Biochemist: The target is snaclec rhodocytin subunit beta: DCPSGWSSYEGHCYKPFNEPKNWADAERFCKLQPKHSHLVSFQSAEEADFVVKLTRPRLKANLVWMGLSNIWHGCNWQWSDGARLNYKDWQEQSECLAFRGVHTEWLNMDCSSTCSFVCKFKA

The starting nanobody, numbered sequentially rather than by an antibody scheme, is: EVQLVESGGGLVQPGGSLTLSCAASGFDFRFLLFAWYRQAPGKKRELVAFIPSGGTANYMDSVKGRFTISRDNAKNSVYLQMNSLRAEDTAVYYCAALSIITAKRSWGQGTLVTVSS

In silico complex, binder last:
């Protein structure tokens, strides 16, 4: 039920990509795949474990983008004032989330850094 | 549901030190990311520091070299070591957690730090 080259897990399809891209380019790349995929998300510890196992033999011990960005300064916060000044103080640094491809370890990364990534869509 | 309890606030002299603690419960600590925020009187809440489960902690410019955020997985706790405190550091400090699984942020109730001679 997943396209050729994609791995299946619990009604979703996943594909790791080794060529490094910054977070925005990786998300755009996923959206341009057939089926309008997105950078990977996790709904359970078991899903996270599956994805790590998927990446380990295919991605050398590199950092891998997840589908979360702007987690401390994002638009989800109640916008009032000053949030923009805080972003200036933090300038593009450590606002995107990645994991190590060999185990479940979550890291904040500069969104302009380049990492491998995994795209996910619902089958 | 993630529950966060801060402690360690108080009155301290300029140049002094304090350690803030944040105890987390109600969720698997390994899937939580943490930050400290602060809100001074009459000012907007601002991000002070954050720490992933692995990798490097990050700090706002005005506290770099003076504050250290850390986490202790065995104690399910997050700390903010504040050194060389200044009057400008006076604020209510809030612990925040983000669950990787639910994508929800949770807040503690805050602990007051007053830096005054």
């Amino acid at each position: 039920d997943c396209p050729s080259g994609w791995s299946s897990y619990e009604g979703h399809c996943y594909k790791p990509f080794n060529e490094p891209k910054n977070w925005a380019d990786a998300e755009r790349f996923c959206k341009l795949q057939p089926k309008h995929s997105h950078l990977v998300s996790f709904q359970s510890a078991e899903e996270a474990d599956f994805v790590v196992k998927l990446t380990r033999p295919r991605l050398k011990a590199n950092l891998v983008w997840m589908g979360l960005s702007n987690i401390w300064h994002g638009c989800n916060w109640q916008w009032s004032d000053g949030a923009r000044l805080n972003y200036k103080d933090w300038q593009e640094q450590s606002e995107c989330l990645a994991f190590r491809g060999v185990h479940t370890e979550w890291l904040n990364m500069d969104c302009s850094s380049t990492c491998s990534f995994v795209c996910k869509f619902k089958a | 549901e993630v529950q966060l309890v801060e402690s360690g606030g108080g009155l301290v002299q300029p140049g002094g030190s304090l350690t803030l603690s944040c105890a987390a419960s109600g969720f698997d600590f390994r899937f939580l990311l943490f930050a400290w925020y602060r809100q001074a009187p009459g000012k907007k809440r601002e991000l002070v520091a954050f720490i992933p489960s692995g990798g490097t902690a990050n700090y706002m410019d005005s506290v770099k070299g003076r504050f250290t955020i850390s986490r202790d997985n065995a104690k399910n706790s997050v700390y903010l070591q504040m050194n060389s405190l200044r009057a400008e550091d006076t604020a209510v400090y809030y612990c925040a957690a983000l669950s990787i699984i639910t994508a929800k942020r949770s807040w503690g109730q805050g602990t007051l730090v007053t830096v005054s001679s």

What is the site like?

Structural biologist: It mixes loops, strands and helices, and includes target F42, W72, W77, W90 and W106. Both the structures and the effects of each replacement are inferred from predictions, not measured. Each round alters the template, the best binder so far.

Biochemist: The start has no reliable placement on the target. With L to I at position 33, N to Q at 58 and I to M at 100, is it a stronger or weaker binder?

Structural biologist: Weaker, in the prediction. It remains unplaced, so no contacts explain why.

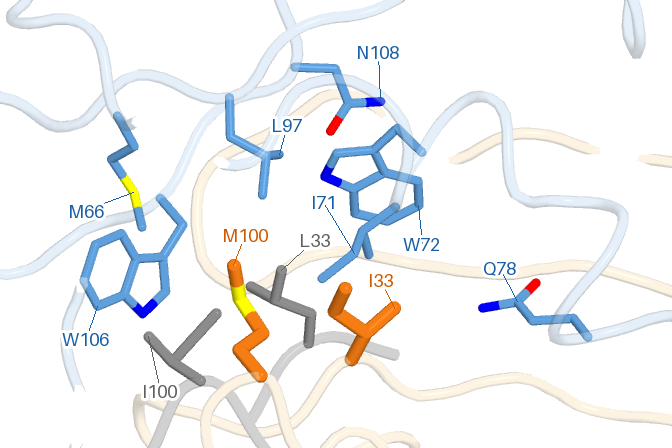
Replacements at 33 and 100 near target W72 and W106, with old side chains gray, new ones orange and target residues blue. Dashes in these pictures mark polar contacts in a single prediction; some don't hold up in repeat predictions, and the text doesn't count them.

Biochemist: From the same unplaced start, is R to K at position 30, P to S at 52 and L to F at 98 an improvement or a regression?

Structural biologist: A large predicted improvement, and the new template. K30 makes a backbone hydrogen bond with target W106, S52 hydrogen-bonds to target E105, and F98 in CDR3 rests against target L68, I71 and W72. An aromatic ring plausibly suits that hydrophobic patch, though the credit is shared.

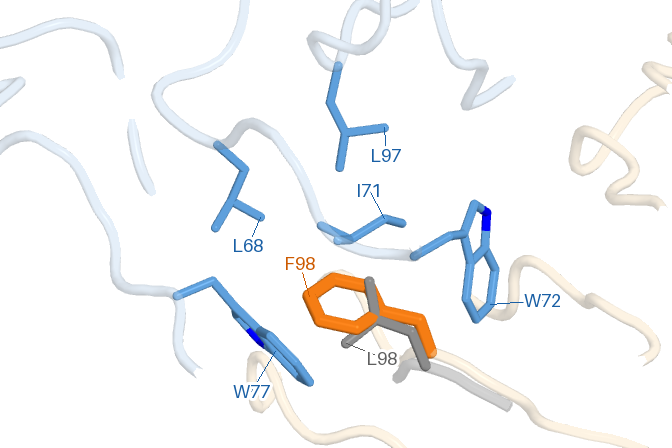
L to F at position 98, near target L68, I71 and W72.

Biochemist: L33 in CDR1 contacts target W72, L97 and W106, while S53 in CDR2 hydrogen-bonds to target W106. Does L to Q at position 33, with S to T at 53, make it stick better?

Structural biologist: No, predicted binding worsens, and the placement becomes uncertain. Lost hydrophobic packing may contribute, but neither replacement is isolated.

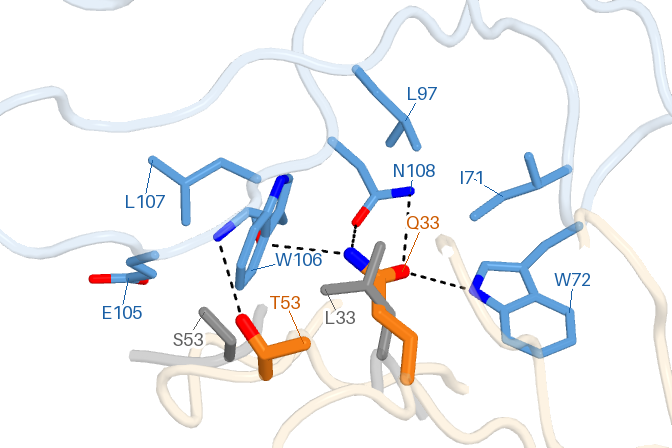
Replacements at 33 and 53, near target W72 and W106.

Biochemist: F34 grazes target W72, T56 hydrogen-bonds to target E105, and I101 touches target S44. With F to W at position 34, T to Y at 56 and I to F at 101, which way would binding move?

Structural biologist: Downward, the prediction says. Y56 meets target L107 and F101 covers target F42 through A45, but K30 and L33 lose target W106, which may outweigh those gains.

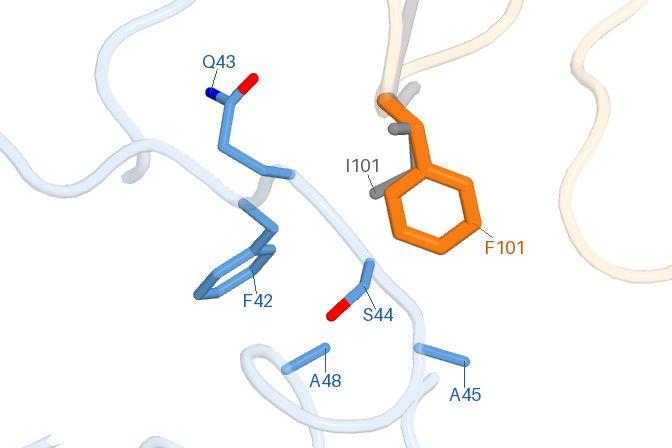
I to F at position 101, near target F42 through A45.

Biochemist: S53 holds target W106, while G55 and A97 skim target E105 and W72, respectively. How does S to W at position 53, G to H at 55 and A to I at 97 rank?

Structural biologist: Below the template in predicted binding. W53 keeps the bond between backbones but leans on target E105, and H55 reaches target L107. Reduced packing against target W106 and F42 may be the cost.

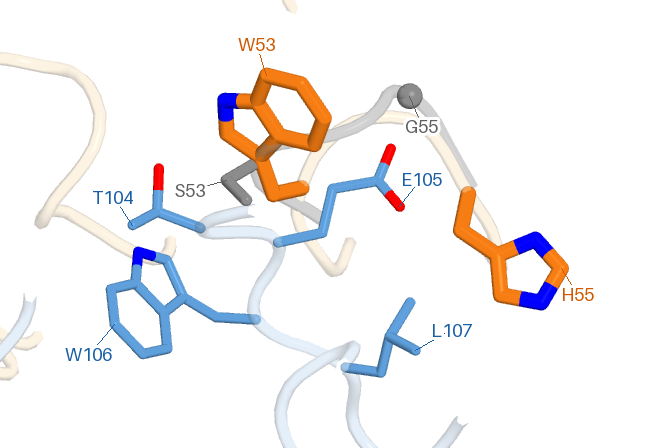
Replacements at 53 and 55, near target E105, W106 and L107.

Biochemist: S52 and T56 hydrogen-bond to target E105, S53 holds target W106, and F98 covers the hydrophobic patch. Imagine S to P at position 52, S to T at 53, T to S at 56 and F to L at 98. How would affinity compare?

Structural biologist: Much lower predicted affinity, with no dependable placement. This undoes part of the earlier gain, suggesting that S52, F98 or both matter.

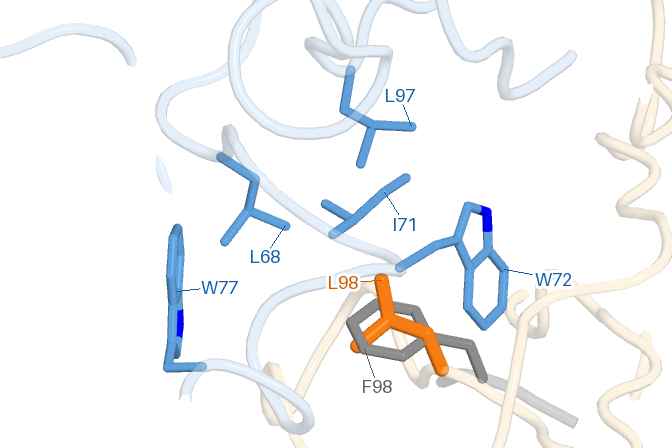
F to L at position 98, near target L68, I71 and W72.

Biochemist: F31 lies against target A45 and W106, and L33 against target W72, L97 and W106. Is F to Y at position 31, with L to A at 33, stronger or weaker?

Structural biologist: Far weaker as modelled, with no settled placement. Alanine may be too short to span those tryptophans, though tyrosine's part is unresolved here.

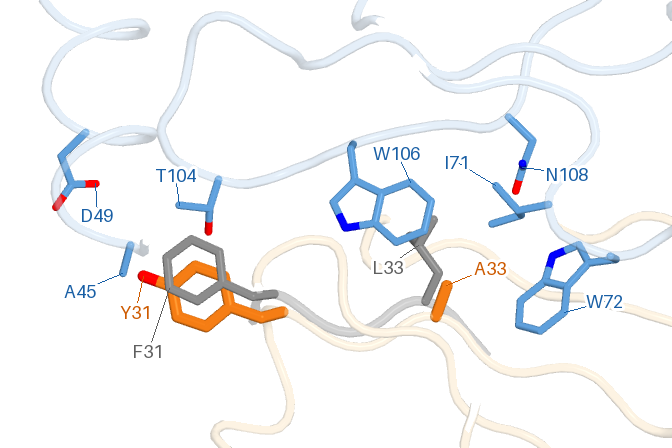
Replacements at 31 and 33, near target A45, W72 and W106.

Biochemist: Now F to Y at position 31 comes with T to G at 102, where threonine has no consistent contact. Improvement or regression?

Structural biologist: A slight predicted improvement, and both enter the template. Y31 retains target A45 and W106, and G102 pairs its backbone with that of target F42, perhaps helped by glycine's flexibility. That points toward A33 as the previous round's problem.

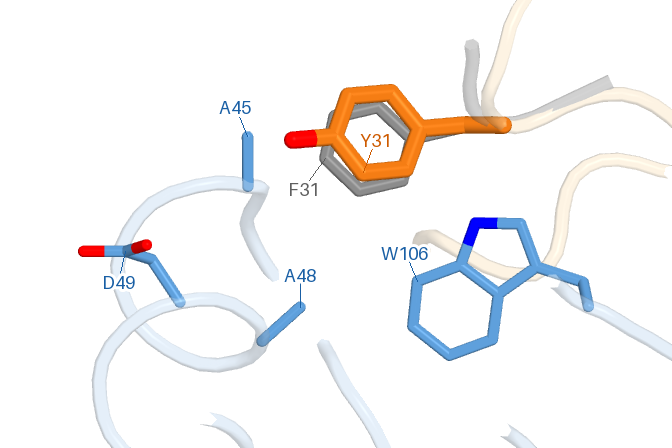
F to Y at position 31, near target A45 and W106.

Biochemist: L33 now touches target W72, S53 holds target W106, and A57 has no steady partner. Does L to A at position 33, S to T at 53 and A to T at 57 improve sticking?

Structural biologist: No, computed binding is much worse, without a reliable arrangement. A33 is again suspect, though not tested alone.

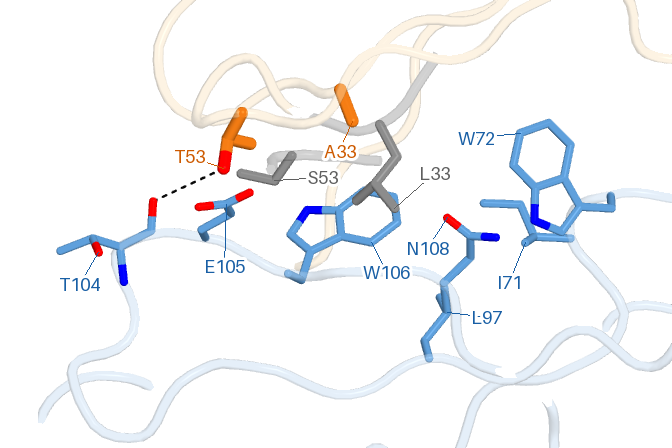
Replacements at 33 and 53, near target W72 and W106.

Biochemist: L33 and R105 both touch target W72, and binder R105 hydrogen-bonds to the backbone of target I71. Where would L to Q at position 33 and R to Y at 105 move binding?

Structural biologist: Probably nowhere; the prediction is flat and the template stays. Q33 hydrogen-bonds to target W72 and N108. Y105 keeps arginine's contacts and adds packing against target I71 and W77. Lost backbone bonds to target W106 may offset this.

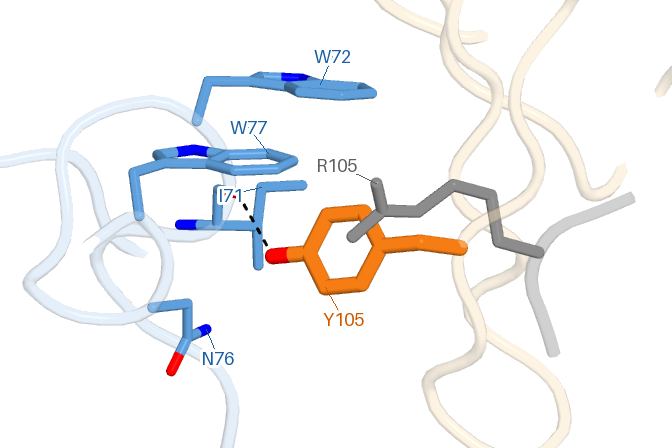
R to Y at position 105, near target I71, W72 and W77.

Biochemist: F34 brushes target W72, and I100 nestles against target F42, M66 and W106. How does F to Y at position 34, with I to Y at 100, rank?

Structural biologist: Far below the template in predicted binding, with no trustworthy placement. Tyrosine may be too bulky or polar at 100, but position 34 could also be responsible.

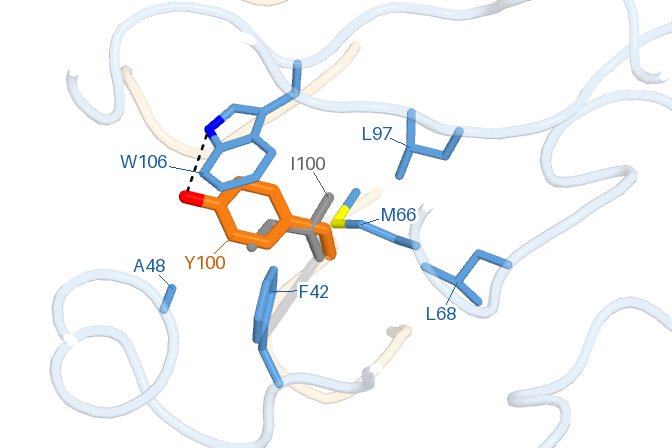
I to Y at position 100, near target F42, M66 and W106.

Biochemist: S53 holds target W106, R105 holds target I71 and W72, and T56 and S99 lack steady partners. Imagine S to T at position 53, T to S at 56, S to N at 99 and R to Y at 105. How would affinity compare?

Structural biologist: Higher predicted affinity, so all are carried forward. T53 hydrogen-bonds to the backbone of target W106, Y105 again reaches target W77, and S56 and N99 make no lasting contact. The binder shifts, bringing framework L47 against target H73 and W90. Broader aromatic packing may explain the gain, and T53 is evidently tolerated here.

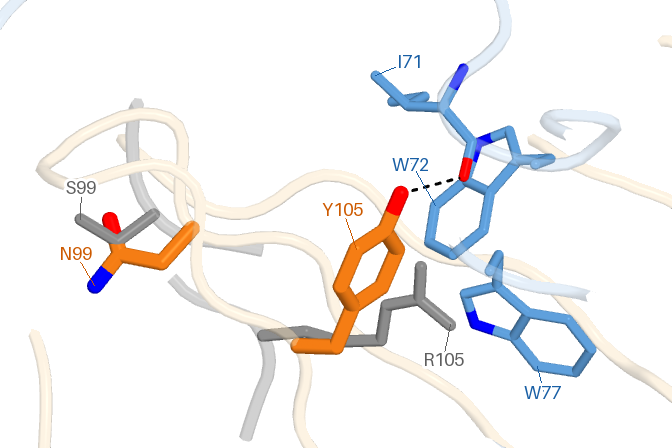
Replacements at 99 and 105, with target I71, W72 and W77.

Biochemist: L32 has no regular partner, while L33 now meets target L97 and W106. Is L to V at position 32, with L to A at 33, stronger or weaker?

Structural biologist: Weaker, as computed. V32 stays unengaged, A33 only grazes target W72, and T53 loses its backbone pairing with target W106. Again, alanine seems too short.

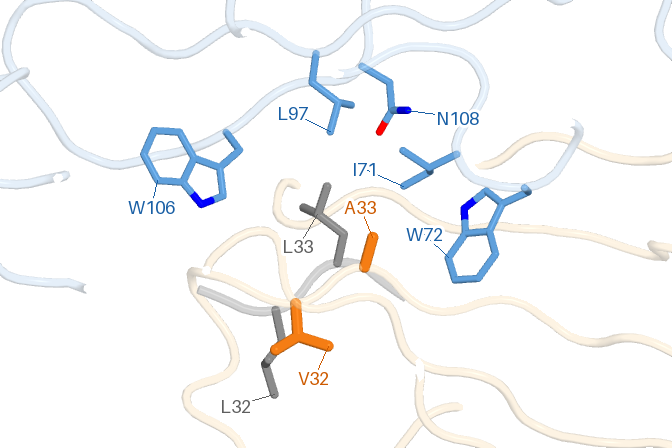
Replacements at 32 and 33, with target W72, L97 and W106.

Biochemist: G54 skims target E105 and W106, and A96 sits against target W72. Is G to M at position 54, with A to W at 96, an improvement or a regression?

Structural biologist: A large predicted regression, leaving no clear placement. Both replacements add bulk close to the target, so crowding is plausible.

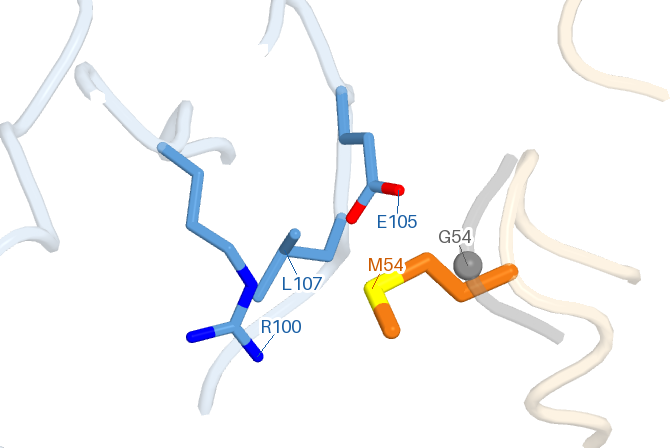
G to M at position 54, near target E105 and L107.

Biochemist: S52 brushes target W106 through N108, and S56 is unengaged. I100 contacts target F42, M66 and W106, and I101 target S44 and A45. Does S to A at position 52, S to N at 56, I to L at 100 and I to V at 101 help it stick?

Structural biologist: No, predicted binding is probably worse. A52 meets target L107, N56 hydrogen-bonds to target N108, and L100 keeps isoleucine's partners. However, V101 loses target A45, and L47 and F50 release target W90, possibly tipping the balance.

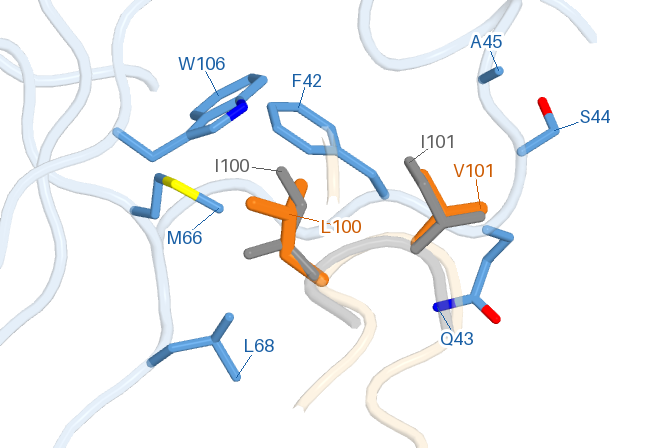
Replacements at 100 and 101, near target F42, S44 and M66.

Biochemist: A35 and A96 touch target W72, I51 grazes target N108, and T53 holds target W106. Where would binding go with A to W at position 35, I to Q at 51, T to R at 53 and A to Y at 96?

Structural biologist: Sharply downward, by prediction. The binder shifts: W35 meets target I71, Y96 target G74, and R53 target L107 through M109, while framework Y37 loses target W72. The larger rings may take up the room that tryptophan needs.

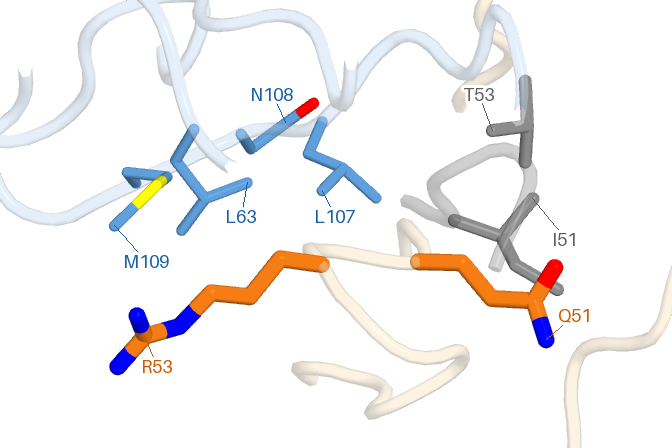
Replacements at 51 and 53 near target L107, N108 and M109, with the old binder laid onto the new pose.

Biochemist: Which design is best overall?

Structural biologist: The round twelve template, carrying K30, Y31, S52, T53, S56, F98, N99, G102 and Y105. It is predicted to bind far better than the start, with moderate confidence in its interface: EVQLVESGGGLVQPGGSLTLSCAASGFDFKYLLFAWYRQAPGKKRELVAFISTGGSANYMDSVKGRFTISRDNAKNSVYLQMNSLRAEDTAVYYCAAFNIIGAKYSWGQGTLVTVSS

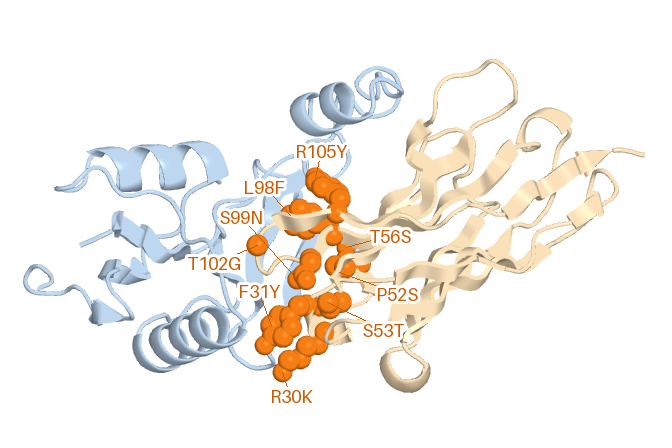
The final complex, with the target pale blue, the binder pale orange and side chains that differ from the start as orange spheres.

Biochemist: So what does this target want from a binder?

Structural biologist: The predictions favor hydrophobic packing around its tryptophans, supported by backbone hydrogen bonds. Around target W72 and W77, that means aromatic binder residues Y37, F98 and Y105, with small A35 and A96 leaving room. Around target W106, they favor an aromatic at binder position 31, leucine at 33, serine or threonine at 53 and isoleucine at 100. Binder L47 and F50 cover target W90, and G102 pairs with the backbone of target F42.

They disfavor alanine at binder position 33, restoring P52 and L98 together, and bulky replacements at 35, 53, 54, 96 or 100. Since replacements always come in groups, each individual preference remains an inference.